A phenylalanine near the target's C-terminus stood out in this site, meeting both the first and third helices of a 75-residue minibinder. The target was the PHD finger protein ALFIN-LIKE from pea (Pisum sativum).

Target sequence: MEDKLTQPNNATISQKPTTAIKELQIIMKLTTNFFVPVFGDFKGRRAGLIKTLTTDVEDFYNQCDPDKEDLCLYGFPSEQWEVNLPAEEVPPELPEPVLGINFARDSMPEKDWLSLVVVHSDSWLLAIAYYFGARFGFDNLTGDAFSV

Starting binder: MKNLSKEQKKLYELLEEIKEEFEKKAKSKKMKKFLKDVVERMRSVLKSKFSPKQQFFALFFDYYELKEFFKEENQ

Here is the predicted structure of the unmutated complex.
Amino acid sequence: MEDKLTQPNNATISQKPTTAIKELQIIMKLTTNFFVPVFGDFKGRRAGLIKTLTTDVEDFYNQCDPDKEDLCLYGFPSEQWEVNLPAEEVPPELPEPVLGINFARDSMPEKDWLSLVVVHSDSWLLAIAYYFGARFGFDNLTGDAFSV
Amino acid sequence: MKNLSKEQKKLYELLEEIKEEFEKKAKSKKMKKFLKDVVERMRSVLKSKFSPKQQFFALFFDYYELKEFFKEENQ
Repeated sequence: MEDKLTQPNNATISQKPTTAIKELQIIMKLTTNFFVPVFGDFKGRRAGLIKTLTTDVEDFYNQCDPDKEDLCLYGFPSEQWEVNLPAEEVPPELPEPVLGINFARDSMPEKDWLSLVVVHSDSWLLAIAYYFGARFGFDNLTGDAFSV
Repeated sequence: MKNLSKEQKKLYELLEEIKEEFEKKAKSKKMKKFLKDVVERMRSVLKSKFSPKQQFFALFFDYYELKEFFKEENQ
């Protein structure tokens, strides 16, 4: 099946990509072999966390008992989730989930509490992905994209 | 209305360039909806408390996800 553009470009002046997207495309080519594991890790953790909002929501809600100690929600690359006390021995710069999500559970409607959990989990997922991306040198490559 | 930093201006320009690239490529309703959802996510990230470097990293993830989705939809 052909997927050629069938319509001529009415703008005769070719617009070159700006520095930002051109540099993004270069970074993507340079990082493909290292970036794929980081993105796979991120997708796995996200898939695990999505279960707390869909198939596993009742179990998740029940495990977040407000009368227990401070609990965190973790997502794992294996597409699993866990509610537990904070890990005791973590690398110093590894991002941690928000502590004590269970304390707010009964202080608001369930829908509002789950929305709060989503916000915290999305922030944690990005922080984790950035932590691993920085270890592959993403910060050095992107520093040129934002340099004056 | 606040003045955007130099870094924030670059990030919004990048967002618009990504959107424009995939608008040209979106042939089906499914592709157009996926693009719309991703663009909304990108706008949300740029309003967040993340640093500019973290916001750029997030847009990089979104760009990669768009390329993979559009590649699969064209198979």

That residue, target Phe146, adjoined a largely hydrophobic surface covered by binder helix 3. All structures and binding changes here were computed, not measured. Each candidate carried binder mutations on the baseline, the best design up to that point.

Gln54→Glu + Phe60→Ala left predicted binding about the same. Both sat in helix 3. Glu54 still rested against target Tyr130, while Ala60 kept target Phe35 but no longer reached Leu24, Ile27, Met28 or Phe138. The baseline stayed.

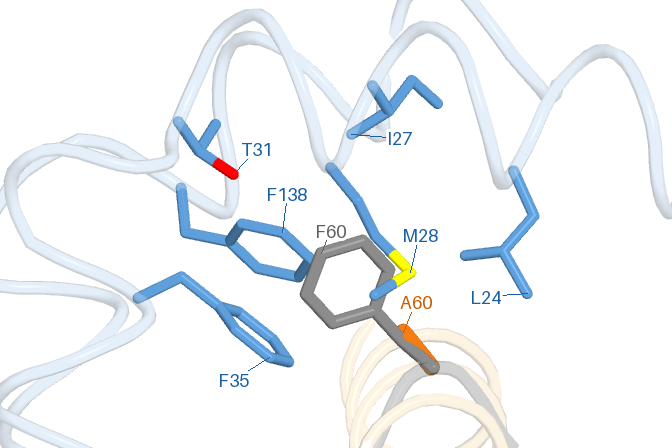
Phe60→Ala, with the old side chain gray, the new one orange, and target residues including Leu24, Phe35 and Phe138 blue. The close-ups each come from a single predicted structure, whose polar contacts are dashed; the discussion ignores those that don't recur across predictions.

Looked at Tyr64→Gln. Predicted call: reduced binding. This helix 3 tyrosine had lain against target Met28, Phe35 and Phe39, and the candidate could not be placed reliably. In this background, a flexible polar side chain was apparently a poor substitute for the ring.

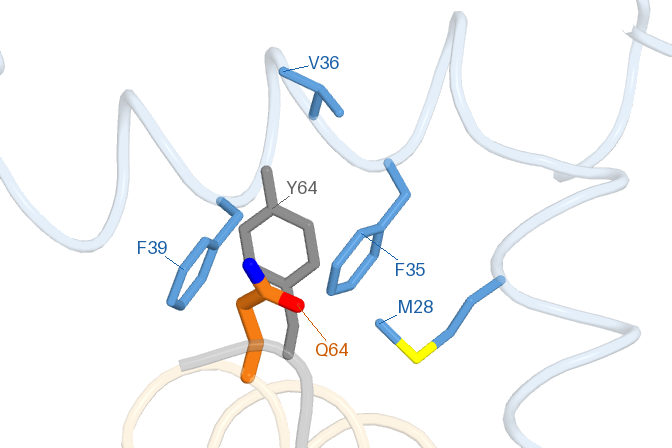
Tyr64→Gln beside target Met28, Phe35 and Phe39.

Introducing Glu21→Tyr + Tyr64→Val brought a decline in predicted binding. Binder Glu21, in helix 1, had only grazed target Ile21 and Gln25. Valine was perhaps too short to span target Met28, Phe35 and Phe39, but the pose was uncertain and neither mutation was isolated.

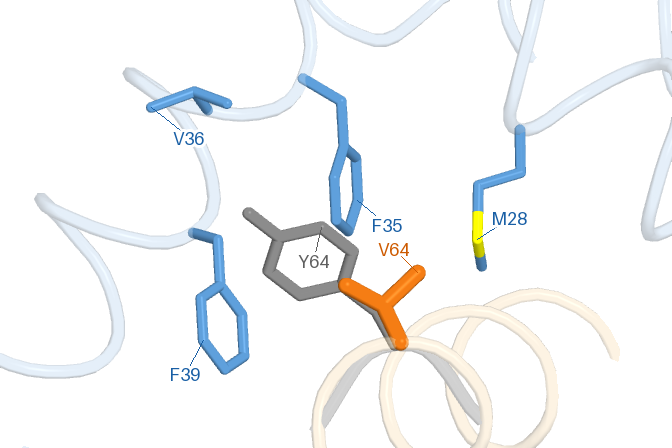
Tyr64→Val, laid onto the baseline pose, near target Met28, Phe35 and Phe39.

Phe60→Ala alone made essentially no difference to predicted binding. Its packing again shrank to target Phe35, while binder Lys10 gained a hydrogen bond to the backbone of target Ala145. Despite its broad contacts, the ring seemed to add little overall. The mutation was not kept.

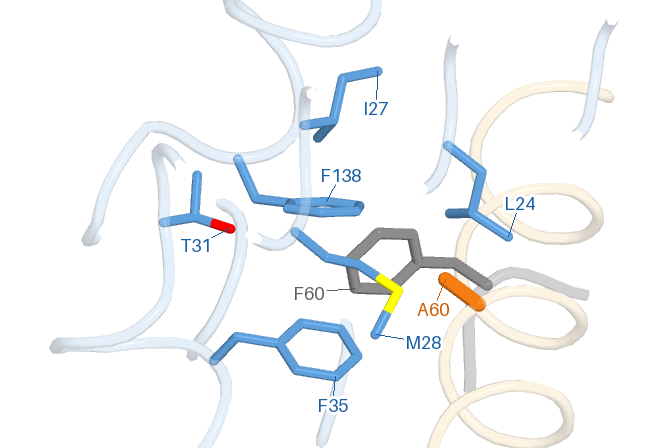
Phe60→Ala among target Leu24, Ile27, Met28, Phe35 and Phe138.

Looked at Glu17→Ile next, and the prediction was reduced binding. From helix 1, the glutamate had hydrogen-bonded to target Thr18 and the backbone of Ile21. An isoleucine side chain cannot make those bonds, which may explain why no dependable pose emerged.

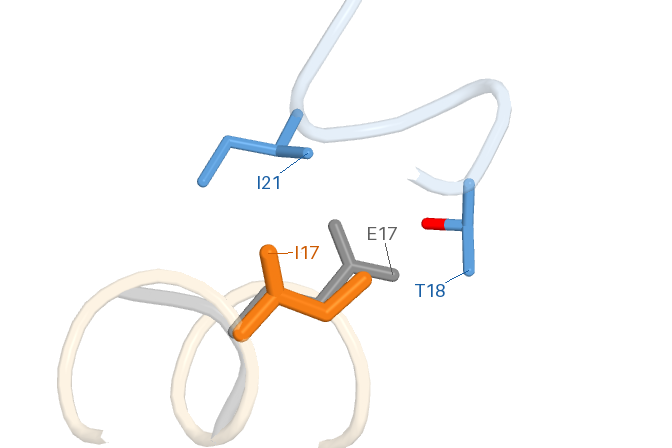
Glu17→Ile, laid onto the baseline pose, beside target Thr18 and Ile21.

With Leu14→Ile + Lys27→Asn + Phe57→Trp came a drop in modelled binding. Leu14 had touched target Ala20, Ile21 and Leu24, while the binder's loop residue Lys27 had no stable partner. Tryptophan may have crowded the space among target Leu126, Ala129, Tyr130 and Phe138, though an uncertain pose left the cause open.

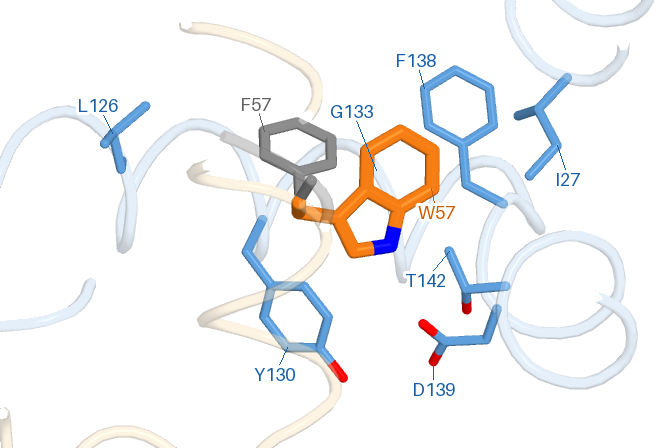
Phe57→Trp near target Leu126, Tyr130, Gly133 and Phe138.

Phe56→Tyr + Phe60→Ala + Tyr64→Gln made predicted binding much stronger, and this became the baseline. Tyr56, in helix 3, added a hydroxyl while keeping the ring against target Leu24, Ile27, Phe138, Thr142 and Phe146. Ala60 touched only target Phe35, and Gln64 retained Met28, Phe35 and Phe39. Binder Lys10 gained a salt bridge to target Glu23, and binder Lys10 and Glu17 gained hydrogen bonds to the target backbone at Ala145 and Ala20, respectively.

Separately, Ala60 had been neutral and Gln64 harmful. Tyr56 may have supplied the gain, or the smaller side chains together may have let the binder seat better.

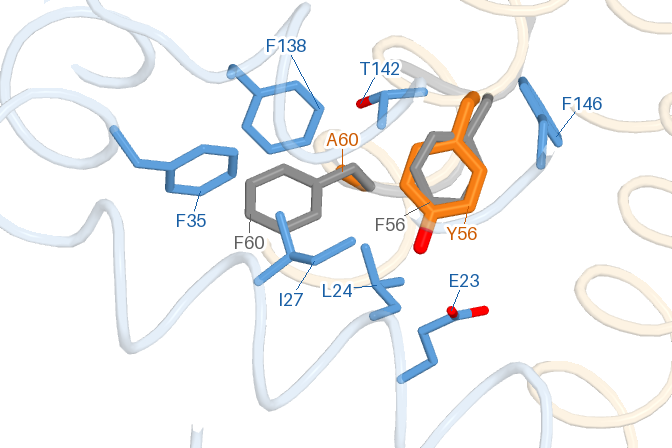
Phe56→Tyr + Phe60→Ala with target Glu23, Leu24, Phe35 and Phe146.

Looked at Pro52→Ser + Lys53→Ser + Tyr56→Phe. Predicted call: greatly reduced binding. At the start of helix 3, Ser52 still met target Phe146, but Ser53 only skimmed target Tyr130, Asp139, Thr142 and Phe146, where the long lysine had packed. Phe56 exchanged target Phe138 for Ala145, and binder Lys10 lost its salt bridge. Either the lysine's reach or the tyrosine's hydroxyl could have mattered.

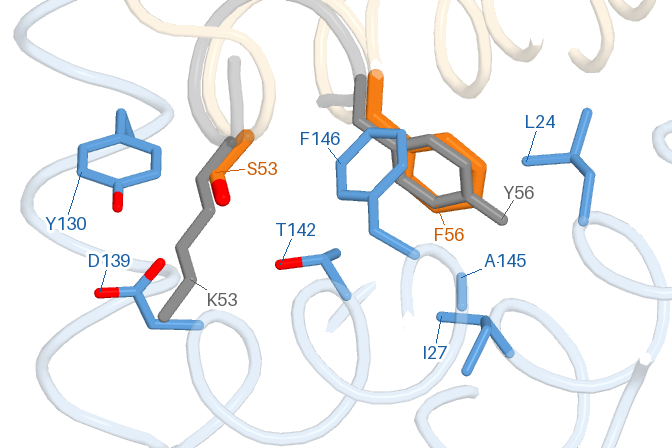
Tyr56→Phe + Lys53→Ser near target Tyr130, Asp139, Thr142 and Phe146.

Introducing Pro52→Ser + Tyr56→Leu gave a decline in computed binding. This time Ser52 lost target Phe146. Leu56 held target Thr142 and Phe146 but gave up Leu24, Ile27 and Phe138, suggesting that it took a ring to span this pocket.

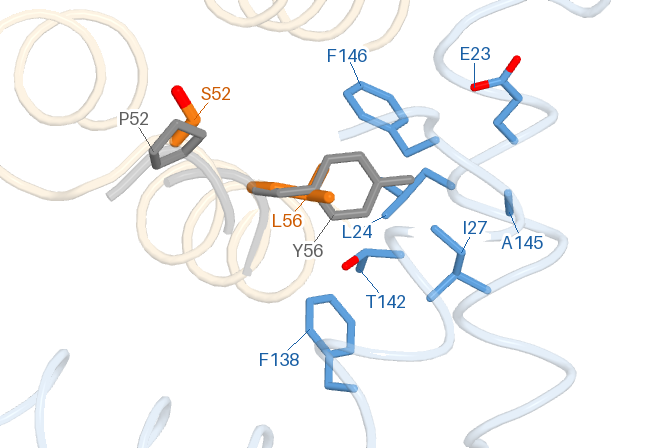
Tyr56→Leu + Pro52→Ser near target Leu24, Ile27, Thr142 and Phe146.

Glu68→Arg made predicted binding far weaker. Late in helix 3, the glutamate had formed a salt bridge with target Lys43. The candidate had no reliable pose, but reversing the charge probably turned attraction into repulsion.

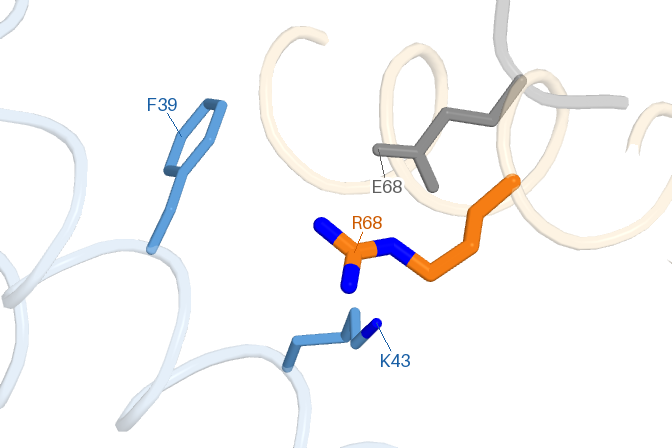
Glu68→Arg beside target Phe39 and Lys43.

For Glu13→Ile + Glu68→Lys, the predicted call was sharply reduced binding. Ile13, in helix 1, loosened the contact with target Ala20, and Lys68 put a positive charge beside target Lys43. Together with the arginine result, this pointed to the broken charge pair.

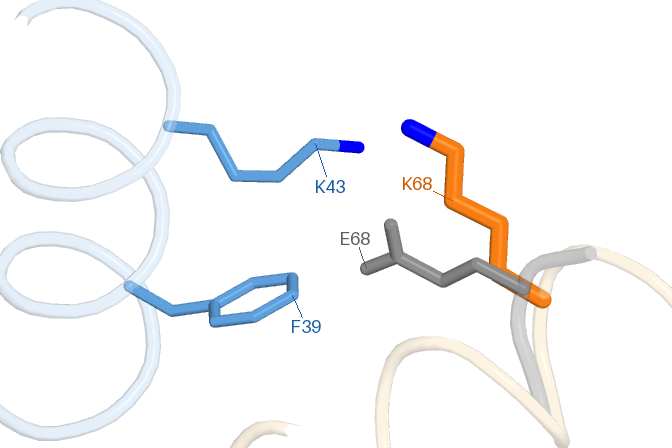
Glu68→Lys beside target Phe39 and Lys43.

Introducing Phe57→Asp produced a steep decline in modelled binding. The helix 3 ring had nestled among target Ala129, Tyr130, Gly133 and Phe138. No trustworthy pose remained, plausibly because aspartate would leave that space unfilled and bury a charge.

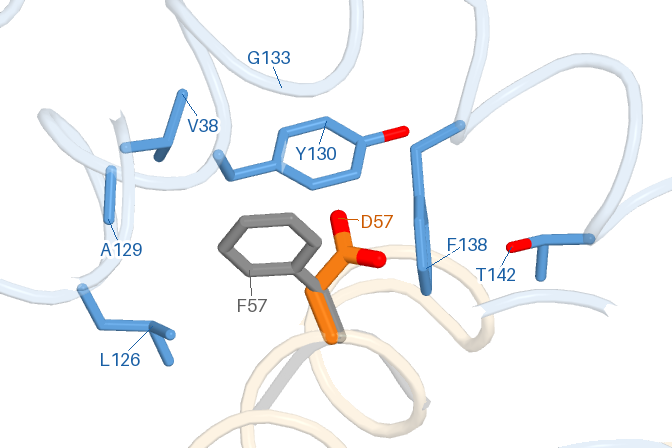
Phe57→Asp, laid onto the baseline pose, among target Ala129, Tyr130, Gly133 and Phe138.

Lys10→Ala + Ala60→Met + Glu68→Leu made predicted binding much weaker, with no settled pose. The mutations removed the charges that paired with target Glu23 and Lys43 and added bulk beside target Phe35. Losing the salt bridges was a likely cause, though crowding could have contributed.

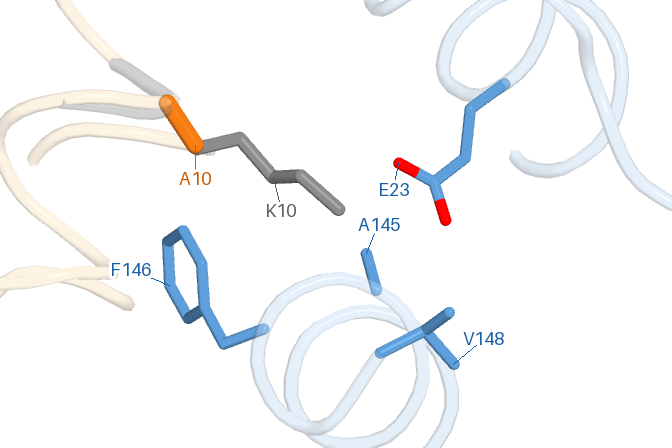
Lys10→Ala, laid onto the baseline pose, near target Glu23, Ala145 and Phe146.

Looked at Glu13→Lys + Glu17→Asp + Glu21→Leu, all in helix 1. Predicted call: greatly reduced binding. Lys13 lost target Ala20, while Leu21 still touched target Ile21. The shorter Asp17 bonded to target Thr18 instead of the backbone of Ala20 and Ile21. Binder Lys10 also lost its salt bridge, suggesting that the helix had shifted.

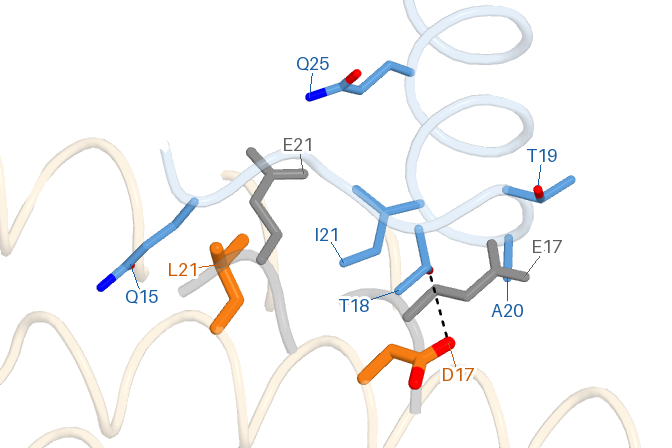
Glu17→Asp + Glu21→Leu beside target Thr18, Ala20 and Ile21.

With Lys10→Asp + Pro52→Ala + Glu65→Ala came a large fall in predicted binding. Lys10 and Glu65 had paired with target Glu23 and Arg46, and Pro52 had leaned on target Phe146. The pose was unresolved, but an acid facing Glu23 and a missing partner for Arg46 were both plausible penalties.

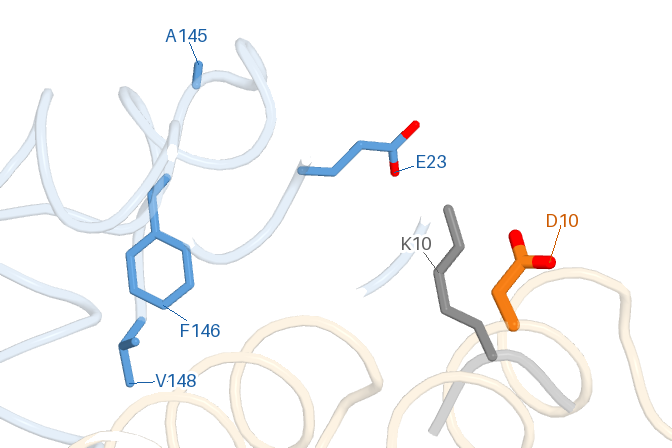
Lys10→Asp near target Glu23, Ala145 and Phe146.

Phe61→Ile made predicted binding stronger and was carried forward. Midway along helix 3, isoleucine kept target Phe35, Phe39 and Phe42 but released Val38 and Ala129. Binder Phe57 now reached target Phe35 and Val38, so the smaller hydrophobic residue may have made room for its neighbor.

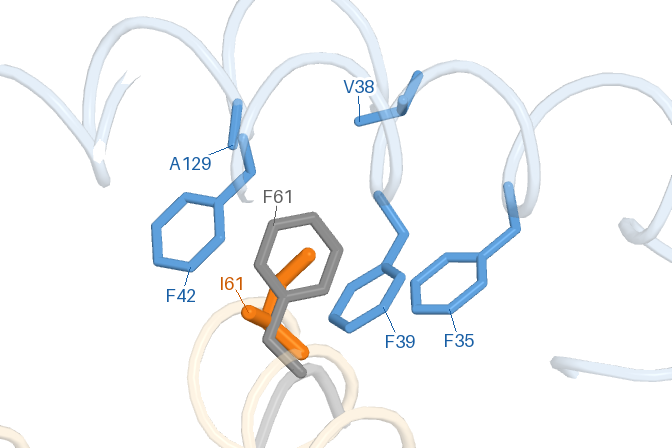
Phe61→Ile among target Phe35, Val38, Phe39 and Phe42.

Looked at Glu17→Ile + Tyr63→Asn, and the prediction was much reduced binding, without a reliable pose. Isoleucine again removed a hydrogen-bonding group from helix 1. In helix 3, Tyr63 had covered target Ile21, Leu24, Gln25 and Met28 and hydrogen-bonded to Gln25, a reach that asparagine probably could not match.

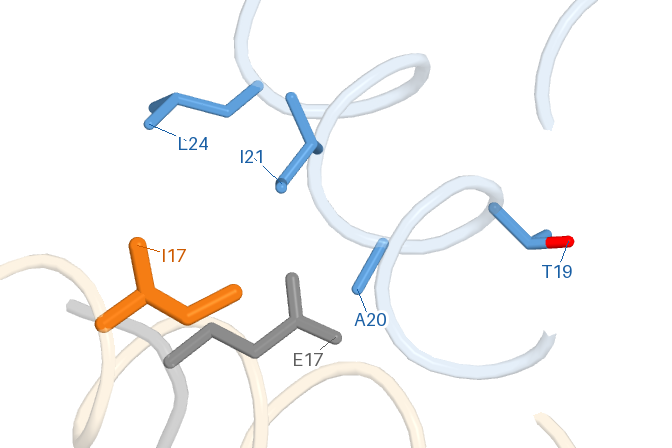
Glu17→Ile near target Thr19, Ala20 and Ile21.

Introducing Phe50→Asp + Ala60→Trp + Ile61→Leu led to a steep decline in computed binding and an uncertain pose. The binder's loop residue Phe50 had rested on target Ser123 and Leu126, where a charge seemed ill suited, and tryptophan may have overfilled the space by target Phe35. The effect of the milder change at position 61 could not be separated.

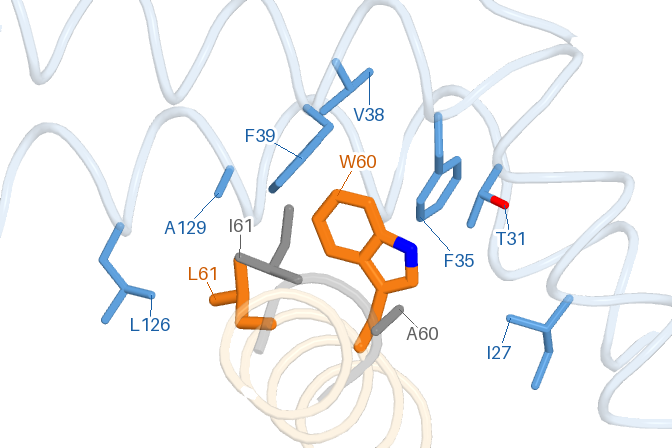
Ala60→Trp + Ile61→Leu near target Ile27, Phe35, Val38 and Phe39.

Gln54→Met + Ile61→Leu made predicted binding stronger, and both were kept. Met54 retained target Tyr130 and added Leu126, a good match for its nonpolar chain. Leu61 met target Phe35, Phe39 and Phe42, as isoleucine had. The new contact suggested a role for methionine, but neither mutation was tested alone.

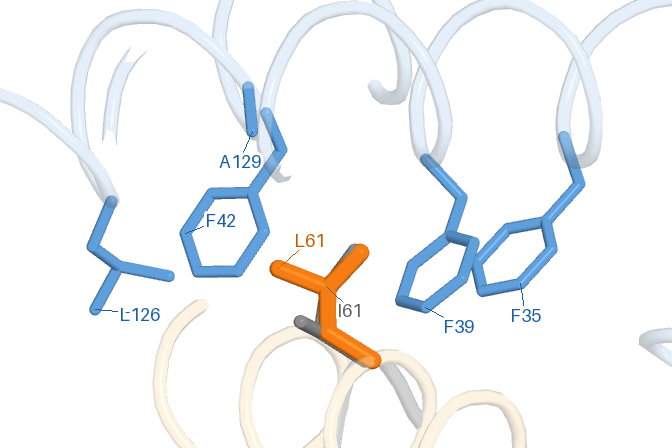
Ile61→Leu among target Phe35, Phe39 and Phe42.

That candidate was the best overall, with predicted binding far stronger than at the start. It carried Gln54→Met + Phe56→Tyr + Phe60→Ala + Phe61→Leu + Tyr64→Gln.

Final binder: MKNLSKEQKKLYELLEEIKEEFEKKAKSKKMKKFLKDVVERMRSVLKSKFSPKMQYFALALDYQELKEFFKEENQ

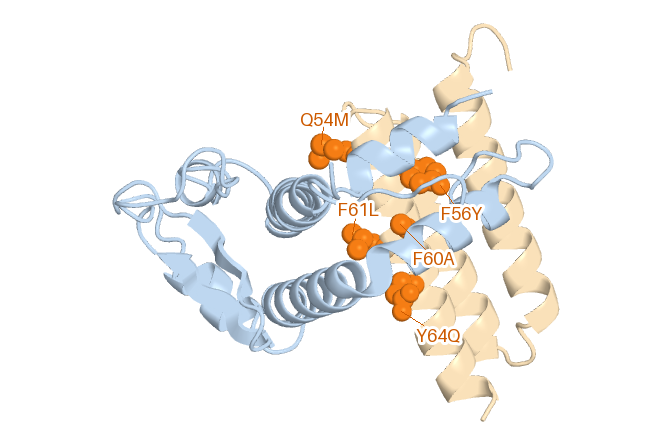
The final complex, with the target pale blue, the binder pale orange and side chains that differ from the start as orange spheres.

The predictions favored a hydrophobic face on binder helix 3 with rings in selected places: Tyr56 between target Leu24 and Phe146, Phe57 against target Tyr130 and Phe138, and probably Tyr63 by target Gln25. Facing target Phe35, Phe39 and Phe42, position 61 did better with an aliphatic side chain. Met54, Tyr56, Ala60, Leu61 and Gln64 were favored as parts of combinations, and Gln64 alone was harmful.

Around that core, the predictions favored binder Glu17 bonding to the target backbone, and complementary charges: binder Glu68 with target Lys43 most clearly, and binder Lys10 and Glu65 with target Glu23 and Arg46 on less direct evidence. They disfavored a charge in place of binder Phe57, and candidates that broke those polar pairings or replaced the ring at binder position 56.